# Designing a minibinder for a Nocardia cold-shock domain

A tryptophan sits on a beta strand of this target, a cold-shock domain (CSD) protein from Nocardia. With a tyrosine and two phenylalanines, it forms an aromatic surface with acidic residues nearby.

The target sequence, possibly one domain of the full protein, is: MPVDDKLPGWQRGQVTWFNAEKGFGYLTSASGDAVFVDYRTIDMPGYKTLSPGQTVVFTVTHTSGGPEATQVLPYPHAGDES

The starting 72-residue minibinder is: SLSLREIMRFFARFINKVGGITAEAQKEIAARQPKTRAEAIELIRDFLRENAGNLSEEDAEELRRFIEENAQ

Nothing here is measured in an experiment: structures and binding effects are all computational predictions. Each mutant carries changes to the binder and is compared with the parent sequence, meaning the best design so far.

1. What does R5N do? Arg5, in helix 1, lies against target Phe24 and Phe36 and forms a salt bridge with target Asp38. Predicted binding is greatly reduced, and no reliable pose emerges. Short, neutral asparagine probably cannot replace either the reach or the charge.

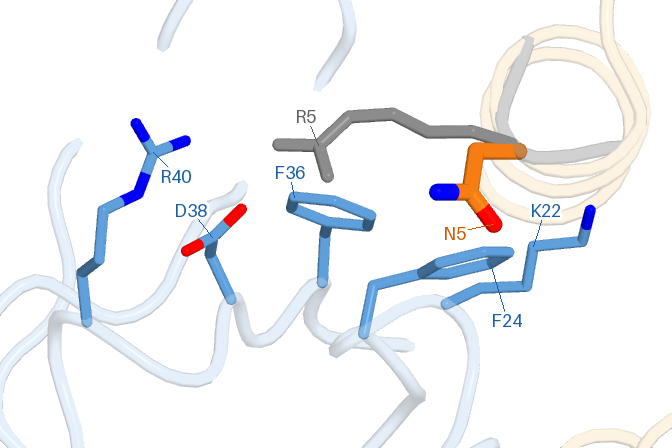
R5N laid onto the earlier pose, with the old side chain gray, the new one orange, and target residues including Phe24, Phe36 and Asp38 blue. Here and below, any dashes link polar atoms that lie close in one sampled model; the discussion ignores those that don't recur across predictions.

2. How do L4F, R9Y, Q26D and P34N fare together? On the target, Leu4 and Pro34 touch Trp17, Arg9 pairs with Glu68, and Gln26 hydrogen-bonds to Thr28. The mutant is far inferior by the score. It cannot be placed with confidence, and no single change can be blamed.

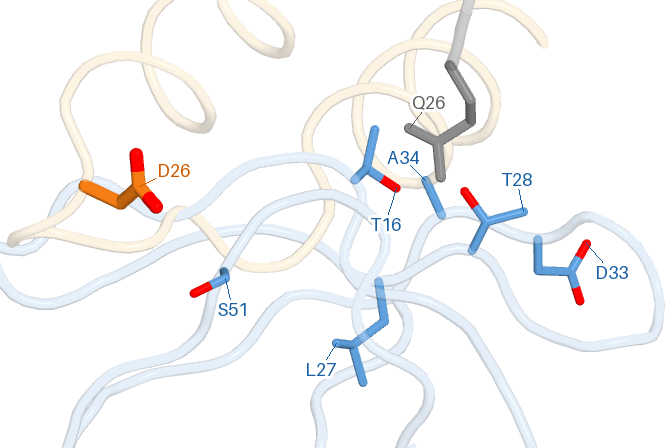
Q26D laid onto the earlier pose, near target Thr16, Thr28 and Asp33.

3. What follows from P34E? Loop residue Pro34 rests on target Trp17 and hydrogen-bonds to it through the binder backbone. Predicted binding is essentially unchanged, and the parent sequence stays. Glu34 only grazes target Asn19, but binder Ile15 gains contact with target Tyr26, perhaps compensating.

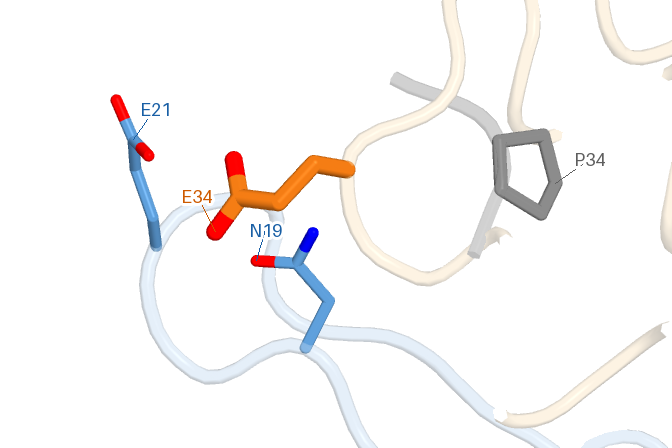
P34E near target Asn19 and Glu21, with the old binder laid onto the new pose.

4. And P34I, replacing the same proline on target Trp17? This mutant is expected to be a much stronger binder and becomes the parent sequence. Ile34 keeps proline's contacts, and its backbone adds a hydrogen bond to target Asn19. Binder Ile21 also gains contacts with target Gly32 and Ala34. A hydrophobic residue without proline's constraint may let the loop settle better.

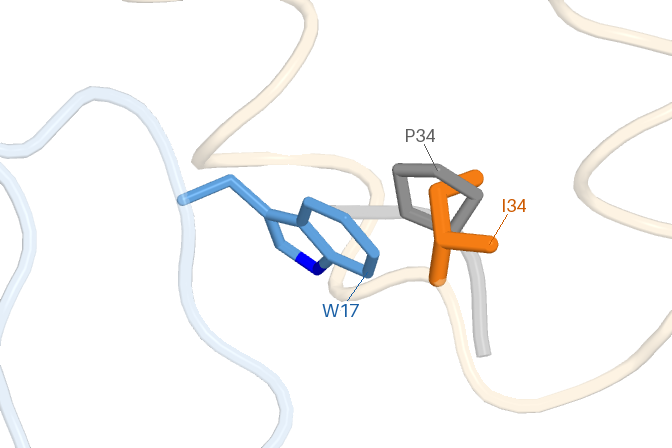
P34I beside target Trp17.

5. What about L4W, R5F, R9S and G19Y? Leu4 touches target Lys22 and Phe24, the arginines pair with target Asp38 and Glu68, and Gly19 skims target Gly32. Predicted binding is sharply reduced, with no dependable pose. Removing both salt bridges is a plausible cause, though not an isolated one.

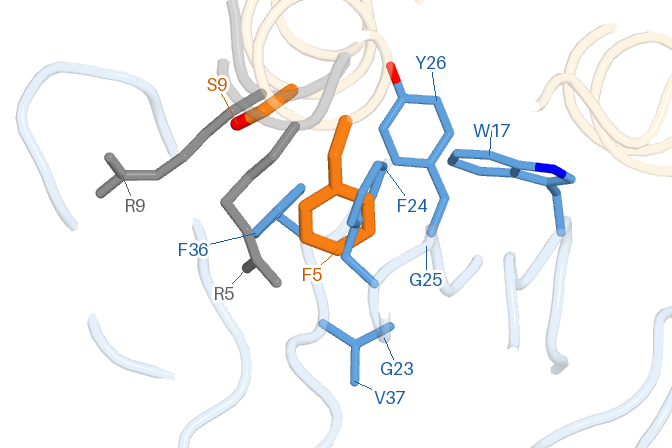
R5F and R9S laid onto the earlier pose, near target Phe24, Tyr26 and Phe36.

6. How does R13S fare, given that Arg13 in helix 1 leans on target Gly65? By the score, it is far inferior. Ser13 hardly reaches that glycine, and binder Met8 and Ile15 lose, respectively, a hydrogen bond and packing with target Tyr26. In this parent sequence, arginine may help seat the helix.

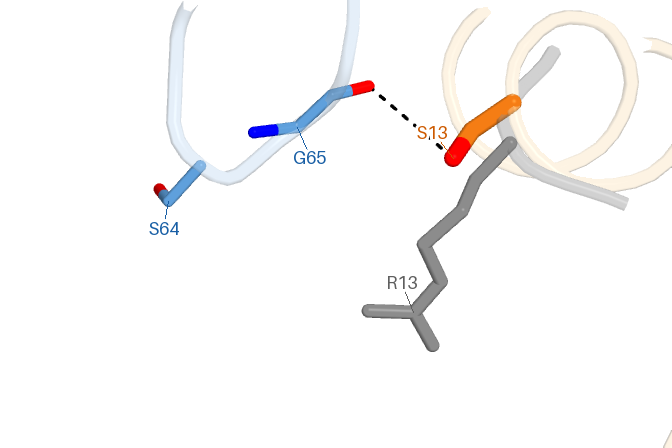
R13S beside target Ser64 and Gly65.

7. What happens with T22R, at a helix 2 position lacking steady target contact? The mutant is expected to be a weaker binder. Arg22 forms a salt bridge with target Asp33 and hydrogen-bonds to the target backbone at Ser31 and Gly32. However, binder Ile21 loses its backbone bond to that glycine, one of several losses that may outweigh the gains here.

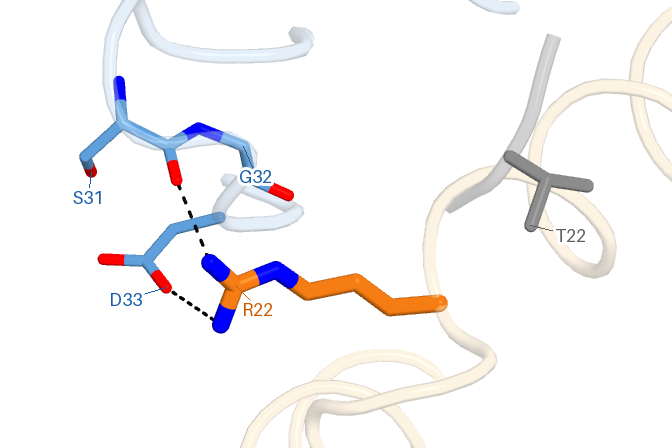
T22R near target Ser31, Gly32 and Asp33, with the old binder laid onto the new pose.

8. What does A30L do where Ala30, in helix 2, meets target Pro52? Predicted binding is greatly reduced. No trustworthy pose results, possibly because leucine needs more room than this spot offers.

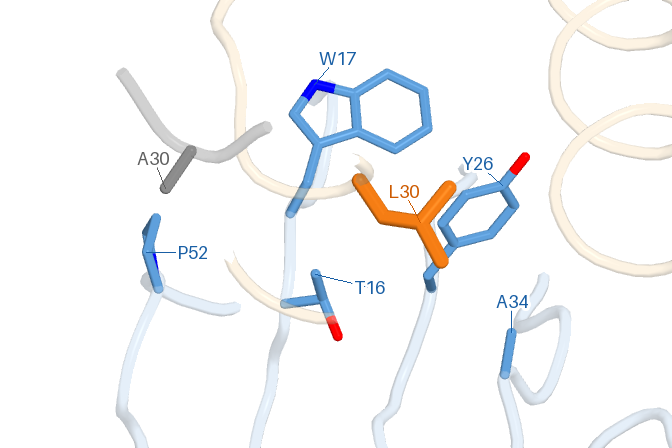
A30L laid onto the earlier pose, near target Thr16, Trp17 and Pro52.

9. How about N16T? Asn16, in helix 1, touches target Ala34 and hydrogen-bonds to its backbone. The mutant is far inferior by the score. Thr16 keeps the bond and touches target Asp33, but binder Ile21 and Ala30 lose contacts. Its shorter, branched side chain may disturb the surrounding fit.

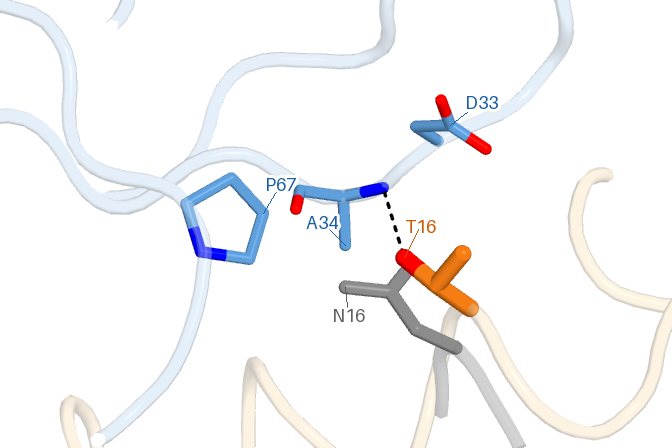
N16T with target Asp33, Ala34 and Pro67.

10. What comes of Q33K, where loop residue Gln33 just brushes target Trp17? Predicted binding is reduced. Lys33 brushes the same ring, so the contacts do not explain the result.

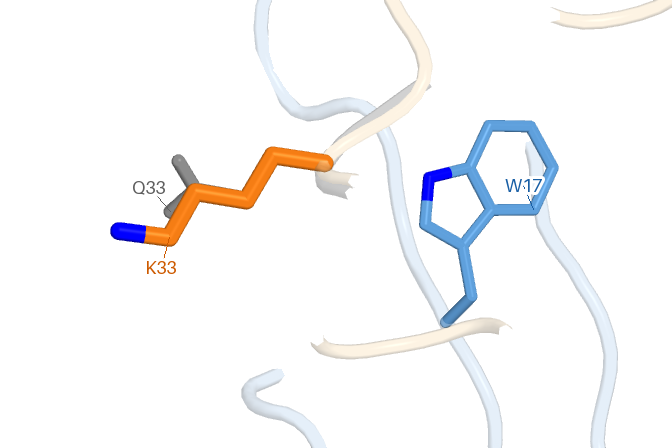
Q33K beside target Trp17.

11. How do R5K, R9K, A12V and N16K combine? The arginines pair with target Asp38 and Glu68, Ala12 sits on target Tyr26, and Asn16 bonds to target Ala34. A weaker binder is expected. Lysines preserve both salt bridges, but the pose shifts, Lys16 lacks asparagine's hydrogen bond, and binder Met8 leaves target Tyr26. Charge pairing alone seems insufficient.

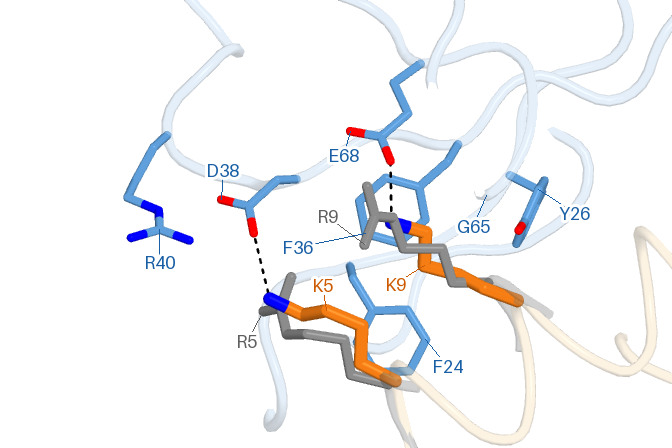
R5K and R9K with target Phe24, Phe36, Asp38 and Glu68.

12. What is the effect of I29K, where Ile29 in helix 2 covers target Thr16 and Trp17? The mutant is inferior by the score. Lys29 finds no lasting contact and the pose moves, suggesting that this patch prefers a nonpolar partner.

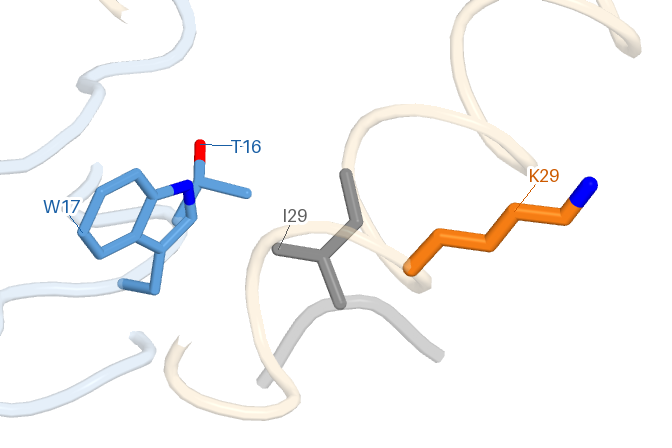
I29K with target Thr16 and Trp17.

13. What about R9W, F11W, G20T and I29H? Arg9 pairs with target Glu68 and Ile29 covers target Trp17, while Phe11 and Gly20 graze target Tyr26 and Gly32. Predicted binding is much reduced, and the pose is uncertain. Lost charge or added bulk could each contribute.

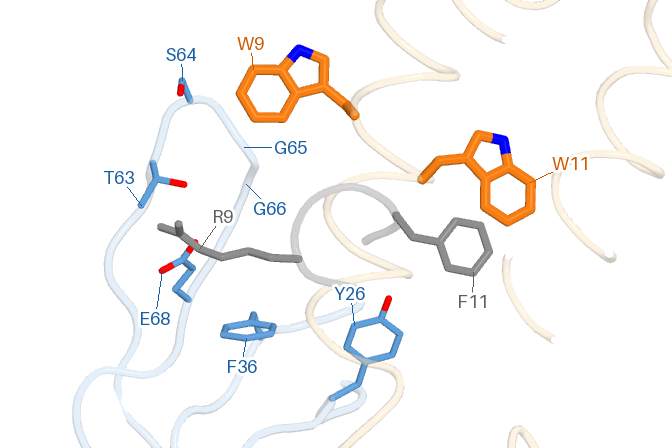
R9W and F11W laid onto the earlier pose, near target Tyr26, Phe36 and Glu68.

14. What does R9I do alone? Arg9 lies against target Phe36 while pairing with target Glu68. This mutant is expected to be a far weaker binder and has no reliable pose. Hydrophobicity apparently cannot substitute for a long side chain with a positive tip.

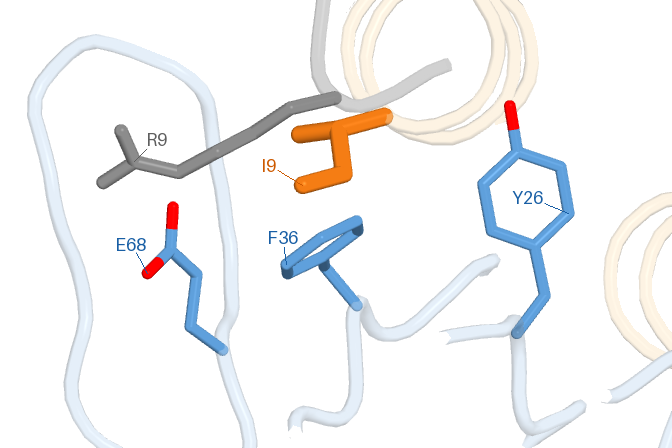
R9I laid onto the earlier pose, near target Tyr26, Phe36 and Glu68.

15. How do R9E, A12L, N16H and K35L fare? The first three positions engage target Glu68, Tyr26 and Ala34, respectively, while Lys35 skims target Asn19 and Lys22. The mutant is far inferior by the score and cannot be confidently placed. Repulsion between binder Glu9 and target Glu68 is one possible cause.

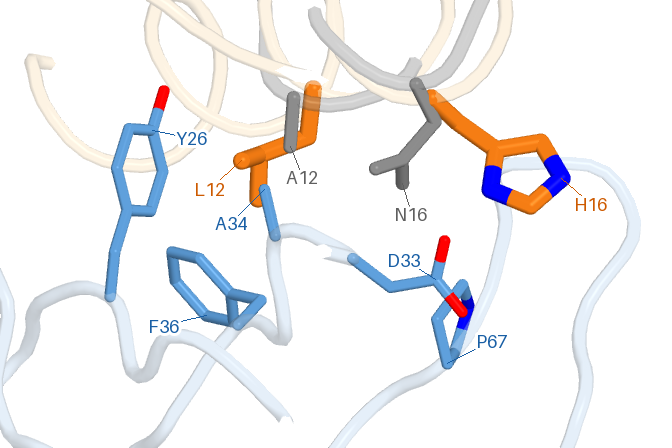
N16H and A12L laid onto the earlier pose, near target Tyr26, Asp33 and Ala34.

16. What follows from A12I, I15L, T22S and Q26L? Ala12 and Ile15 touch target Tyr26, Thr22 has no steady partner, and Gln26 meets target Thr16 and the Val15 backbone. Predicted binding is greatly reduced, without a dependable pose. Crowding at binder position 12 is conceivable, but the changes are not separated.

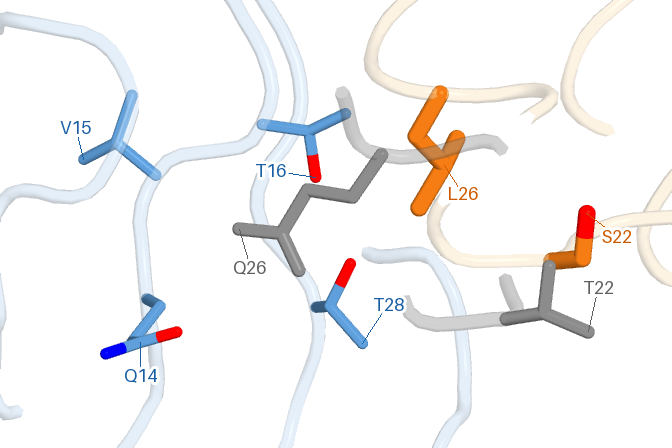
Q26L and T22S with target Val15, Thr16 and Thr28.

17. What about G19P, I29V, Q33K and A40G? Ile29 covers target Thr16 and Trp17, Gly19 and Gln33 only graze the target, and Ala40 in helix 3 has no steady contact. Predicted binding is improved, and all four changes carry forward. Val29 touches target Trp17 and Tyr26, while binder Gln26 gains hydrogen bonds to target Thr16 and Thr28. The other new residues make little or no contact. Helix 2 may sit better, but credit belongs to the set.

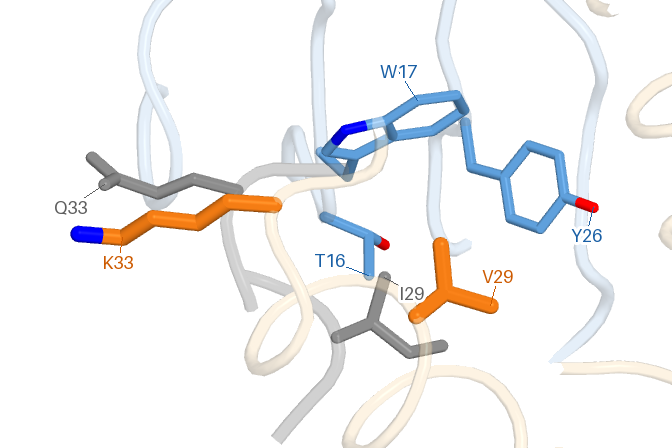
I29V and Q33K with target Thr16, Trp17 and Tyr26.

18. How do R13S, K17R, T22R and Q26L combine? Arg13 touches target Gly65 and Gly66, Lys17 and Thr22 make little or no contact, and Gln26 bonds to target Thr16 and Thr28. Superior by the score, this mutant becomes the parent sequence. Leu26 nestles among target Thr16, Tyr26, Thr28 and Ala34, and Arg22 engages target Asp33 and the adjacent backbone. Ser13 touches target Gly65, while Arg17 has no steady partner. R13S and T22R each reduce predicted binding alone in an earlier parent sequence, so their effects probably depend on their neighbours.

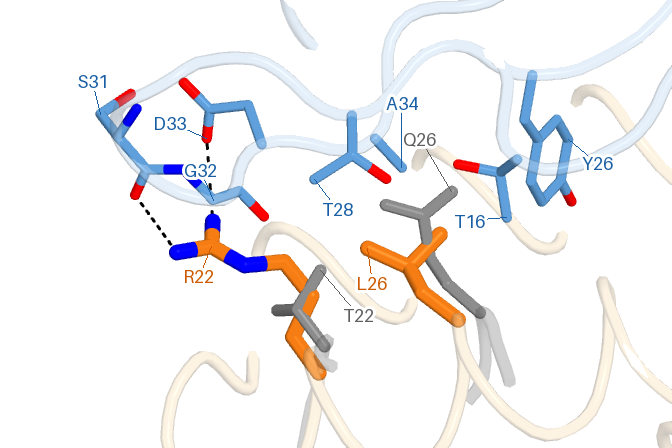
Q26L and T22R with target Thr16, Tyr26, Thr28 and Asp33.

19. What happens with R5M, M8W, R9H and S13Y? The arginines pair with target Asp38 and Glu68, Met8 lies among target Trp17, Phe24 and Tyr26, and Ser13 touches target Gly65. A much weaker binder is expected, and no reliable pose appears. Lost salt bridges and a crowded aromatic patch may both matter.

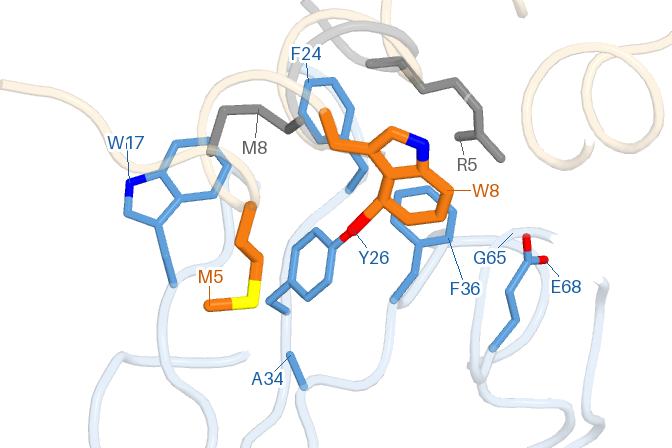
M8W and R5M with target Trp17, Phe24, Tyr26 and Phe36.

The best design overall is mutant 18, with a confidently modelled interface and predicted binding much improved over the start. It carries R13S, K17R, G19P, T22R, Q26L, I29V, Q33K, P34I and A40G.

Its sequence is: SLSLREIMRFFASFINRVPGIRAEALKEVAARKIKTRAEGIELIRDFLRENAGNLSEEDAEELRRFIEENAQ

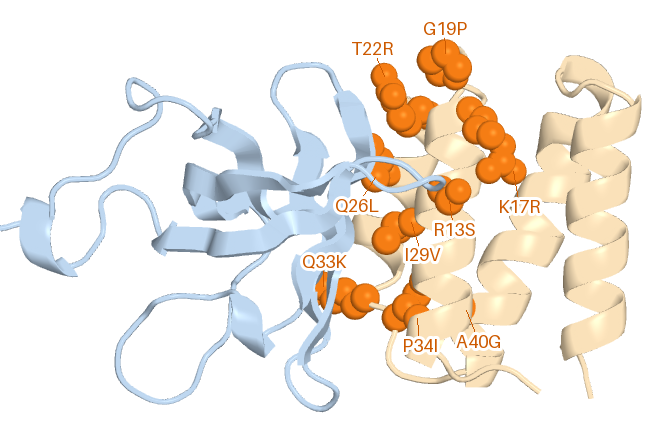
The final complex, with the target pale blue, the binder pale orange, and side chains that differ from the start as orange spheres.

The predictions favor a binder that covers the target's aromatic surface with modest nonpolar side chains and meets its acidic residues with positive ones. In helix 1, Arg5 and Arg9 reach across the target's phenylalanines to its Asp38 and Glu68. Binder Met8 and Ala12 lie against the aromatic patch, and binder Asn16 hydrogen-bonds to the backbone of target Ala34.

In helix 2 and the following loop, the predictions favor Leu26, Val29 and Ile34 around target Tyr26 and Trp17, with Arg22 facing target Asp33. Of these, only Ile34 shows a benefit by itself, so the others are best kept with the changes that accompany them.

The predictions argue against removing the positive charge at binder positions 5 and 9, putting leucine at 30 or lysine at 29, and replacing Asn16. Larger residues at 8 and 12 also appear only in inferior mutants, though always alongside other changes. Even a new salt bridge can come with reduced predicted binding, so each change needs judging against the whole interface.